Tuning a minibinder against a bacterial arsenic resistance operon repressor

The target was a bacterial arsenic resistance operon repressor, and the starting design was an 84-residue minibinder.

Target sequence, possibly a single domain of the protein: MKIEIYDPAMCCSSGLCGPSIDPVLVKMNDAVMALKKQGVHVERFNLAQQPKAFMENPEVKSLLTKNGKKILPITIVNGKVFKTGEYPSYEELCQALGIEPLKVKPISLVNR

Starting binder sequence: QYAYASDLVPYETDEYVDFMLFGDDDGRFDWDDDGRIRVDYKDYTIIVNKDEFSVTASNYTAELLDGNFDNPDVAAIYFRVKKQ

Folding the sequences together gives this model.
Amino acid sequence: MKIEIYDPAMCCSSGLCGPSIDPVLVKMNDAVMALKKQGVHVERFNLAQQPKAFMENPEVKSLLTKNGKKILPITIVNGKVFKTGEYPSYEELCQALGIEPLKVKPISLVNR
Amino acid sequence: QYAYASDLVPYETDEYVDFMLFGDDDGRFDWDDDGRIRVDYKDYTIIVNKDEFSVTASNYTAELLDGNFDNPDVAAIYFRVKKQ
Repeated sequence: MKIEIYDPAMCCSSGLCGPSIDPVLVKMNDAVMALKKQGVHVERFNLAQQPKAFMENPEVKSLLTKNGKKILPITIVNGKVFKTGEYPSYEELCQALGIEPLKVKPISLVNR
Repeated sequence: QYAYASDLVPYETDEYVDFMLFGDDDGRFDWDDDGRIRVDYKDYTIIVNKDEFSVTASNYTAELLDGNFDNPDVAAIYFRVKKQ
């Protein structure tokens, strides 16, 4: 089970590196953490930091050439383009992979 | 007259730099009256010419890798500049 996420240009791999934090990127980062705990191989590529990955994937390159940067993000599930232009939810990815979503989220030590 | 593209993404190796050049928010490029865009990156002065389907870089070898100049809504141009 493999997921590849081609992110728009961001200052770091998660996009959670500036004073203005996008809630969509927080949700996506949490989803990626959960999927990795479930044994899913997840790779993320940032256009600013890993541009080679965007040039080397023919389908990603074709989407970028036709649509420009607005086509990002691109999510690929098991080698097939799953979603473009917006991030999928954790539940959508679980359904696409045929796995059950985690019912128990990581316990925050702050809550104790 | 040349125009800067605001969306140049470089990928640098020991031997060359590959570039992705993106249009503006509408996917458009600021071509001058002669069909050219000037792009500066470090000491590379790069000129892309849509009418000649060419890329030049003073002092360096350059080549156009990909891009669809036949469609005015082409959103990305790909080229390589060799360091030698």

All the structures and binding effects described here were computed, and it would take experiments to confirm them.

The starting design laid its strands against a mostly helical patch of the target, where lysines mingled with hydrophobic residues. Binder Val9, Met20 and Phe22 between them covered target Leu47, Pro51, Met55 and Leu64. Binder Tyr11 rested on target Pro51 and Lys52, and binder Asp18 on Met55. Binder Asp7 and Asp66 formed salt bridges with target Lys69 and Lys61, respectively, while target Thr65 was hydrogen-bonded to binder Tyr78 and to the backbone of binder Ala75.

Each mutant was built on, and compared with, the best design so far, called the parent sequence.

1. Y11R put arginine in place of a tyrosine on the binder's first strand, whose ring lay against target Pro51 and Lys52. The swap was predicted to be deleterious, and the starting design remained the parent sequence. No reliable pose emerged, so the new contacts were unknown. A plausible reading is that arginine gave up a flat ring suited to packing on proline and brought a positive charge close to Lys52.

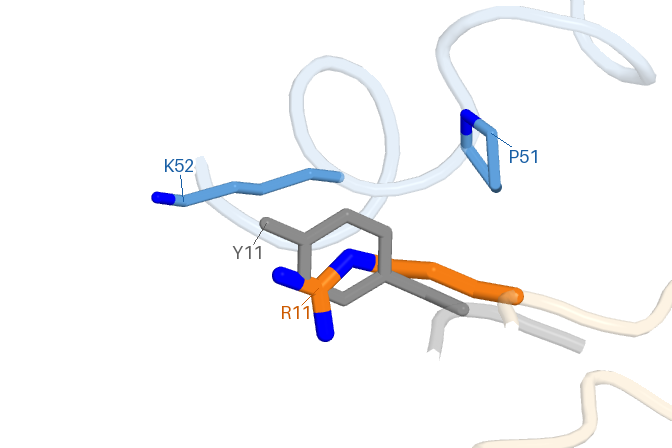
Y11R beside target Pro51 and Lys52, with the old side chain in gray, the new one in orange and target residues in blue. Only one of the repeated predictions is pictured each time, with dashes for its possible hydrogen bonds; a bond that most other predictions lack is treated as absent in the text.

2. V74T/A75K changed neighboring positions in a binder loop. Val74 only grazed target Thr65, while Ala75 made a backbone-to-backbone hydrogen bond with Thr65 and touched target Asn67. This mutant was predicted to be strongly beneficial and became the parent sequence. Thr74 remained at the margin, but Lys75 kept the hydrogen bond and lay along target Lys66, Asn67 and Gly68. Wider coverage by the long lysine side chain may explain the gain, although neither swap was tested alone.

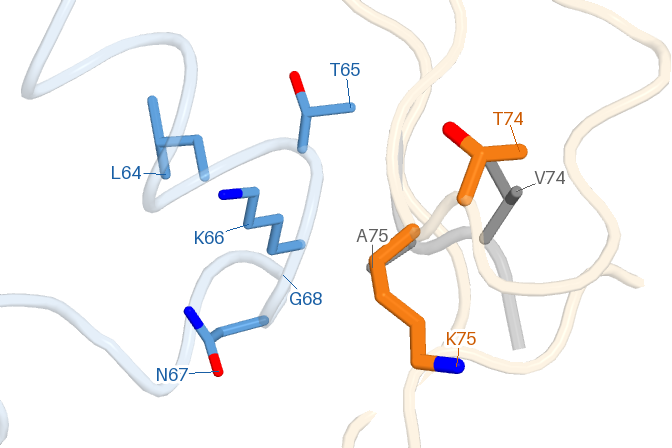
V74T/A75K with the target stretch from Leu64 to Gly68.

3. D66P/Y78R altered two binder residues that met target Lys61. Asp66 formed a salt bridge with it from a loop, while Tyr78, on strand 7, leaned on it and hydrogen-bonded to its backbone and to target Thr65. The pair was predicted to be strongly deleterious and was dropped. Pro66 made no lasting contact, Arg78 placed a positive charge near Lys61, and packing shifted around target Pro51 and Met55. Trading attraction for repulsion at Lys61 probably contributed, but the cost could not be divided between the swaps.

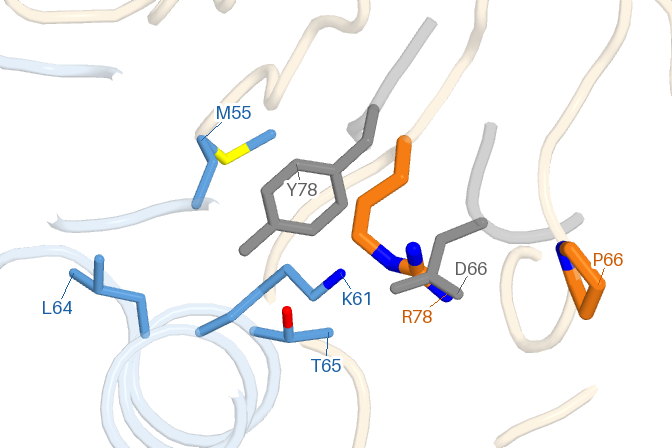
D66P/Y78R with target Met55, Lys61, Leu64 and Thr65.

4. D7M/F22I replaced the strand 1 aspartate that paired with target Lys69 and the strand 2 phenylalanine that sat against target Leu64 and Lys69. The predicted effect was deleterious, so the parent sequence stood. Met7 only brushed target Leu47 and Lys69, and Ile22 touched those same residues but did not reach Leu64. The lost salt bridge, the shorter reach of isoleucine or both could have been responsible.

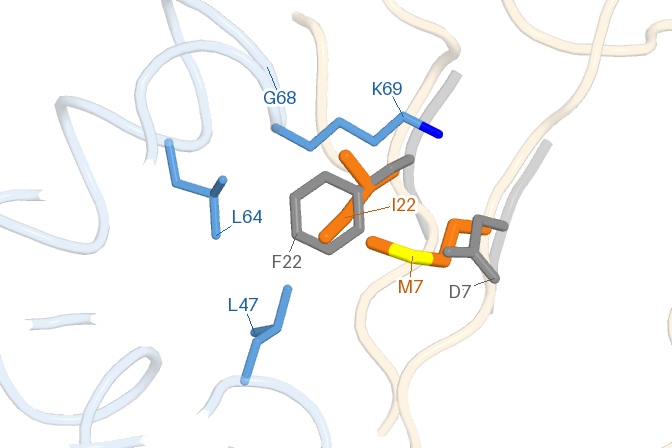
D7M/F22I with target Leu47, Leu64, Gly68 and Lys69.

5. Y11Q/F22W exchanged two of the binder's aromatic residues: Tyr11, on target Pro51 and Lys52, and Phe22, on target Leu64 and Lys69. Predicted to be strongly deleterious, the mutant was set aside. It could not be placed on the target with confidence. Glutamine may have lacked the packing surface of tyrosine, and tryptophan may have been too bulky for its site, but there was no dependable structure to support either idea.

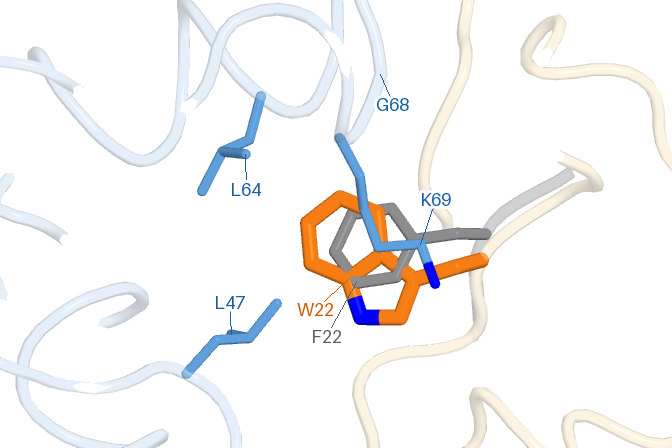
The F22W swap among target Leu47, Leu64, Gly68 and Lys69.

6. D66T/A76Y swapped the binder's salt-bridge partner for target Lys61, along with a strand 7 alanine that lightly touched target Leu64 and Thr65. The combination was predicted to be strongly deleterious and was not kept. Again there was no trustworthy pose. Threonine could not supply the negative charge, and a tyrosine ring may have needed more room than there was around Ala76.

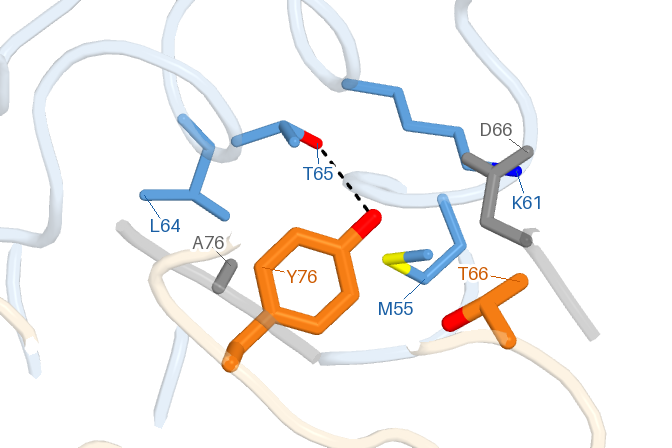
D66T/A76Y with target Met55, Lys61, Leu64 and Thr65.

7. D66T alone replaced the aspartate that paired with target Lys61. It was predicted to be deleterious, and the parent sequence was retained. Thr66 had no steady contact with the target, and although binder Met20 gained contact with target Leu47, that apparently did not make up for the salt bridge. The penalty was smaller than in mutant 6, suggesting that A76Y had added a cost of its own there.

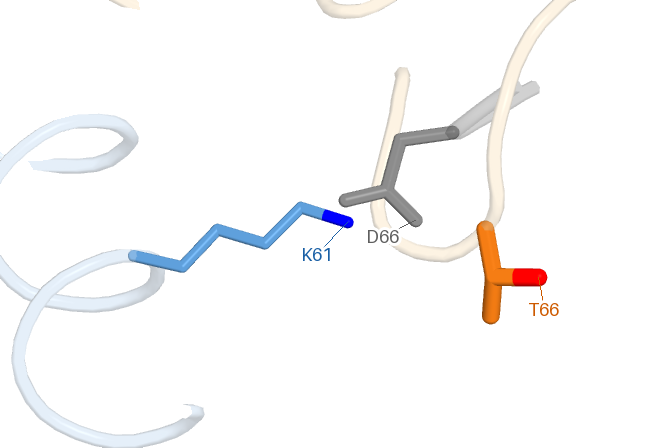
D66T next to target Lys61.

8. V9I/K75P enlarged a strand 1 valine that rested on target Leu47 and Pro51. It also replaced the loop lysine that ran along target Lys66 to Gly68 and bonded to the backbone of Thr65. The computed effect was strongly deleterious, and neither swap was carried forward. Ile9 kept the valine's partners, but Pro75 touched only Asn67, and binder Asp18 lost contact with target Met55. Proline has no backbone NH to donate and restricts a loop's shape, which made it the likelier culprit, though V9I was not tested separately.

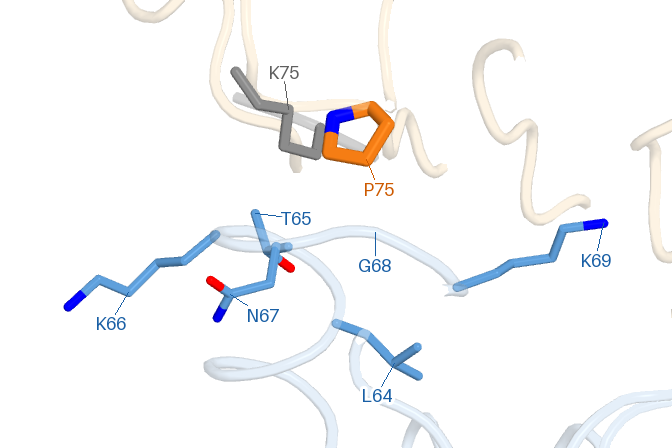
The K75P swap with the target stretch from Leu64 to Lys69.

9. D7A/F22Y changed binder Asp7, the salt-bridge partner of target Lys69, and added a hydroxyl to binder Phe22, which lay against target Leu64 and Lys69. This mutant was predicted to be strongly deleterious and was discarded. Its pose was too uncertain to read contacts from. Alanine could not pair with the lysine, and the hydroxyl may have been a poor fit near the leucine, but their separate effects were unknown.

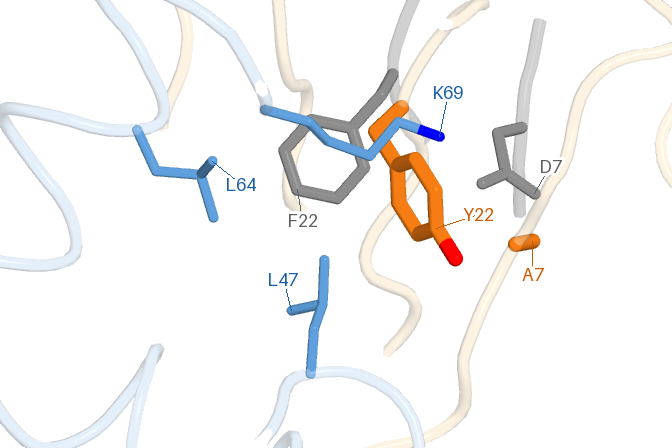
D7A/F22Y with target Leu47, Leu64 and Lys69.

10. Y78F removed the hydroxyl from the binder tyrosine that packed against target Lys61 and hydrogen-bonded to its backbone and to Thr65. The swap was predicted to be beneficial, and it joined V74T/A75K in the parent sequence. Phe78 nestled against target Lys61, Leu64 and Thr65. Elsewhere, binder Ala76 settled onto Leu64, and binder Met20 and Phe22 both reached target Leu47. A hydroxyl must shed water to enter an interface, so its hydrogen bonds may have been worth less than the closer packing that the plain ring allowed.

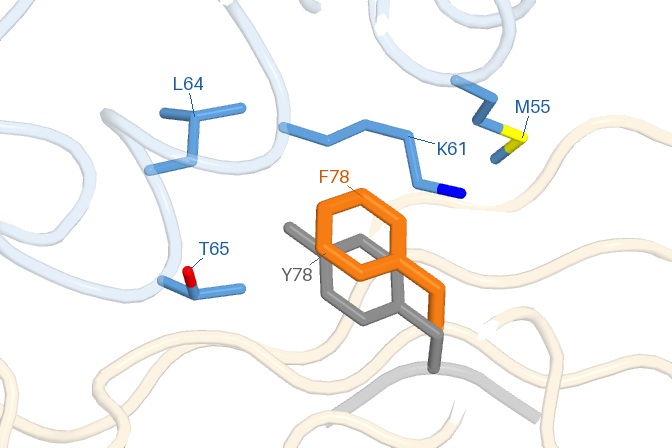
Y78F with target Met55, Lys61, Leu64 and Thr65.

11. T13E/A76L changed a binder loop threonine with no steady target contact and the alanine that now sat against target Leu64 and Thr65. Together the swaps were predicted to be strongly deleterious, leaving the parent sequence in place. Glu13 formed a salt bridge with target Lys52, but Leu76 kept only Thr65. Binder Phe78 traded Thr65 for target Met55, and binder Met20 lost target Phe54. The larger leucine may have disturbed the surrounding packing, and the new salt bridge did not rescue it.

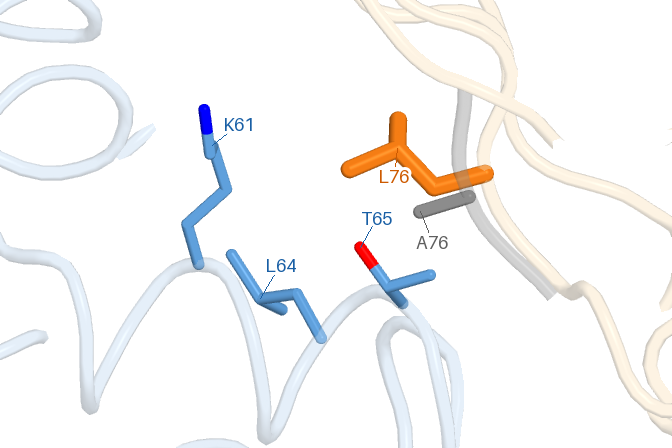
The A76L swap with target Lys61, Leu64 and Thr65.

12. A76L by itself enlarged the binder alanine facing target Leu64 and Thr65. It was predicted to be deleterious and was not adopted. Leu76 touched both residues, yet binder Phe78 again left Thr65 and met target Met55, and binder Asp7 lost its packing against target Lys69. Crowding of the nearby ring seemed a likely cause. The milder outcome than in mutant 11 implied that T13E had done further harm there despite its salt bridge.

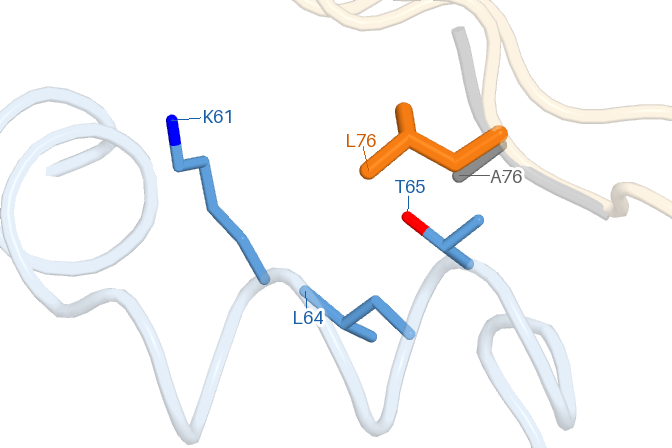
A76L facing target Lys61, Leu64 and Thr65.

13. D66T was tried on the parent sequence carrying Phe78, where binder Asp66 both packed against target Lys61 and paired with its charge. Once more the prediction was deleterious, and the aspartate stayed. Thr66 merely skimmed target Thr65, while binder Phe78 picked up target Met55. A penalty with either tyrosine or phenylalanine at position 78 strengthened the case that this salt bridge mattered.

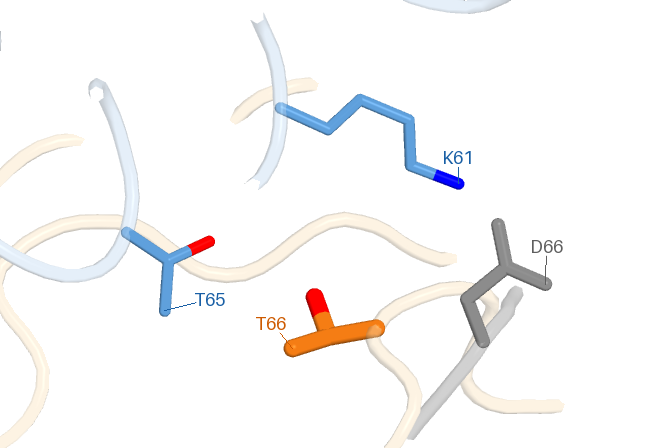
D66T with target Lys61 and Thr65.

14. Q1G/A76L combined a swap at the binder's N-terminus, which had no lasting target contact, with leucine in place of the alanine on target Leu64 and Thr65. The mutant was predicted to be deleterious and was passed over. Gly1 made no steady contact, and Leu76 kept the alanine's partners. Binder Phe78 exchanged Thr65 for target Met55, while binder Asp7 and Met20 lost packing against target Lys69 and Leu47, respectively. The resemblance to mutant 12 pointed to the leucine.

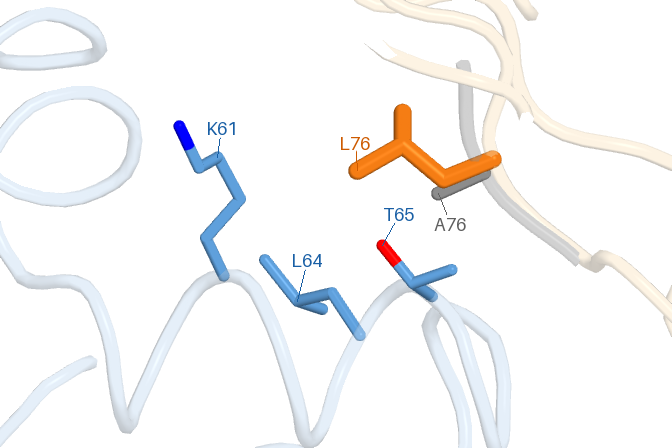
The A76L swap beside target Lys61, Leu64 and Thr65.

15. Q1G alone removed the side chain of the binder's first residue, which had no steady hold on the target. The swap was predicted to be neutral, so the parent sequence was unchanged. Gly1 did not engage the target either. Binder Asp7 lost packing against target Lys69, as did binder Lys75 against target Gly68, with no evident cost. This supported A76L as the source of the penalty in mutant 14.

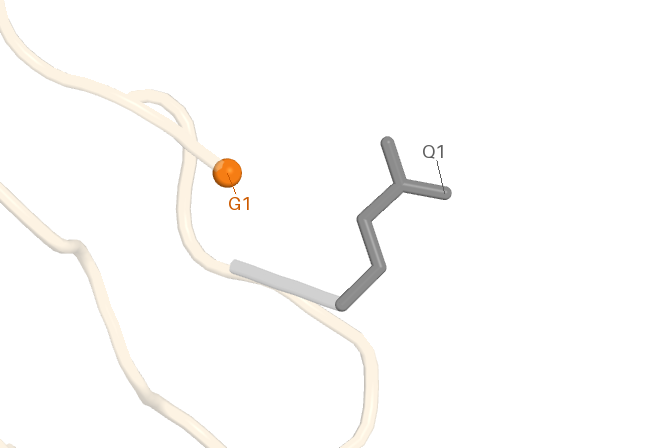
Q1G with the old binder laid onto the new pose and no target residue near enough to draw.

16. D30Q/A76L neutralized a binder loop aspartate that had no regular target partner, and again enlarged the alanine against target Leu64 and Thr65. A deleterious effect was predicted, and both swaps were dropped. Gln30 found no partner, and Leu76 touched the same residues as alanine had. Binder Lys75 gained packing against Thr65, but binder Phe78 traded Thr65 for target Met55, and binder Met20 lost target Leu47. A76L seemed sufficient to account for the result.

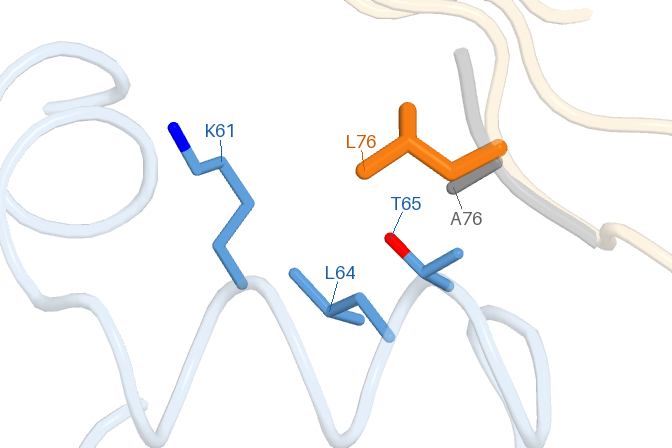
The A76L swap near target Lys61, Leu64 and Thr65.

17. K50R/A76L exchanged one positive residue for another in a binder loop position with no steady target contact, and replaced the alanine resting on target Leu64 and Thr65. This pair was predicted to be strongly deleterious, and the parent sequence held. Arg50 made no lasting contact, Leu76 kept Leu64 and Thr65, and the other shifts matched those in mutant 16. The contacts did not explain why the penalty was larger.

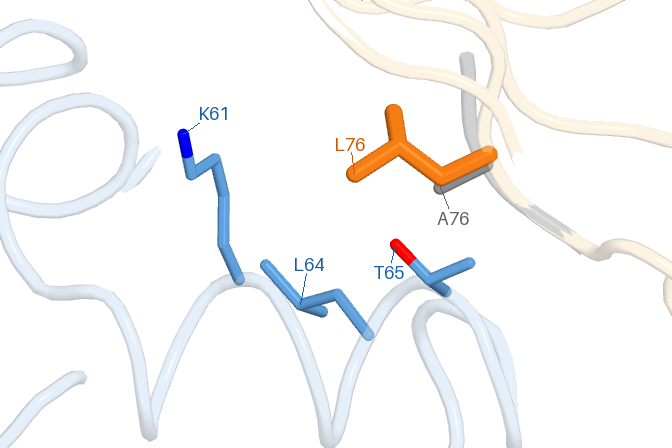
The A76L swap and target residues Lys61, Leu64 and Thr65.

The best design was mutant 10, which carried V74T/A75K/Y78F. Together these swaps were predicted to be strongly beneficial relative to the starting design, and the interface was modelled with confidence.

Final binder sequence: QYAYASDLVPYETDEYVDFMLFGDDDGRFDWDDDGRIRVDYKDYTIIVNKDEFSVTASNYTAELLDGNFDNPDTKAIFFRVKKQ

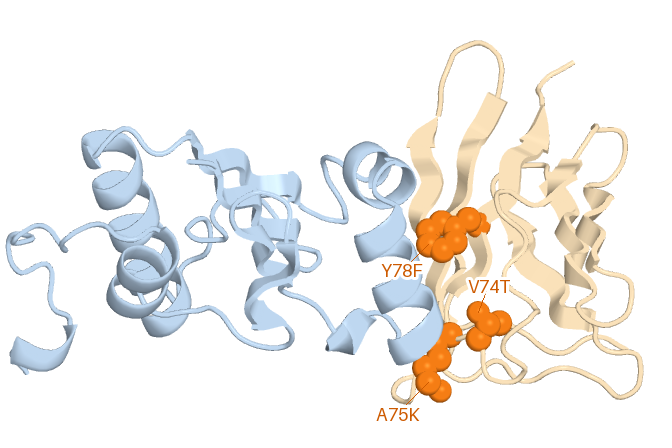
The whole final complex, with the target in pale blue, the binder in pale orange and the side chains changed by V74T/A75K/Y78F as orange spheres.

For this target, the predictions favored a close-fitting hydrophobic center. Binder Val9, Met20 and Phe22 covered target Leu47, Pro51, Phe54, Met55 and Leu64, with the ring of binder Tyr11 alongside on Pro51, Lys52 and Met55. Against target Leu64 and Thr65, the preferred binder residues were a small alanine at position 76 and phenylalanine, rather than tyrosine, at 78.

Around that center, the predictions favored an acidic residue at binder position 66 for target Lys61, and the binder's Thr74/Lys75 loop with its backbone bond to target Thr65. They also supported keeping binder Asp7 opposite target Lys69 and phenylalanine at binder position 22, although those positions were changed only in double mutants. The clearest things to avoid were added bulk at binder position 76, loss of the charge at 66 and arginine at 11. Proline at 75 and arginine at 78 also looked unfavorable, on the weaker evidence of paired swaps.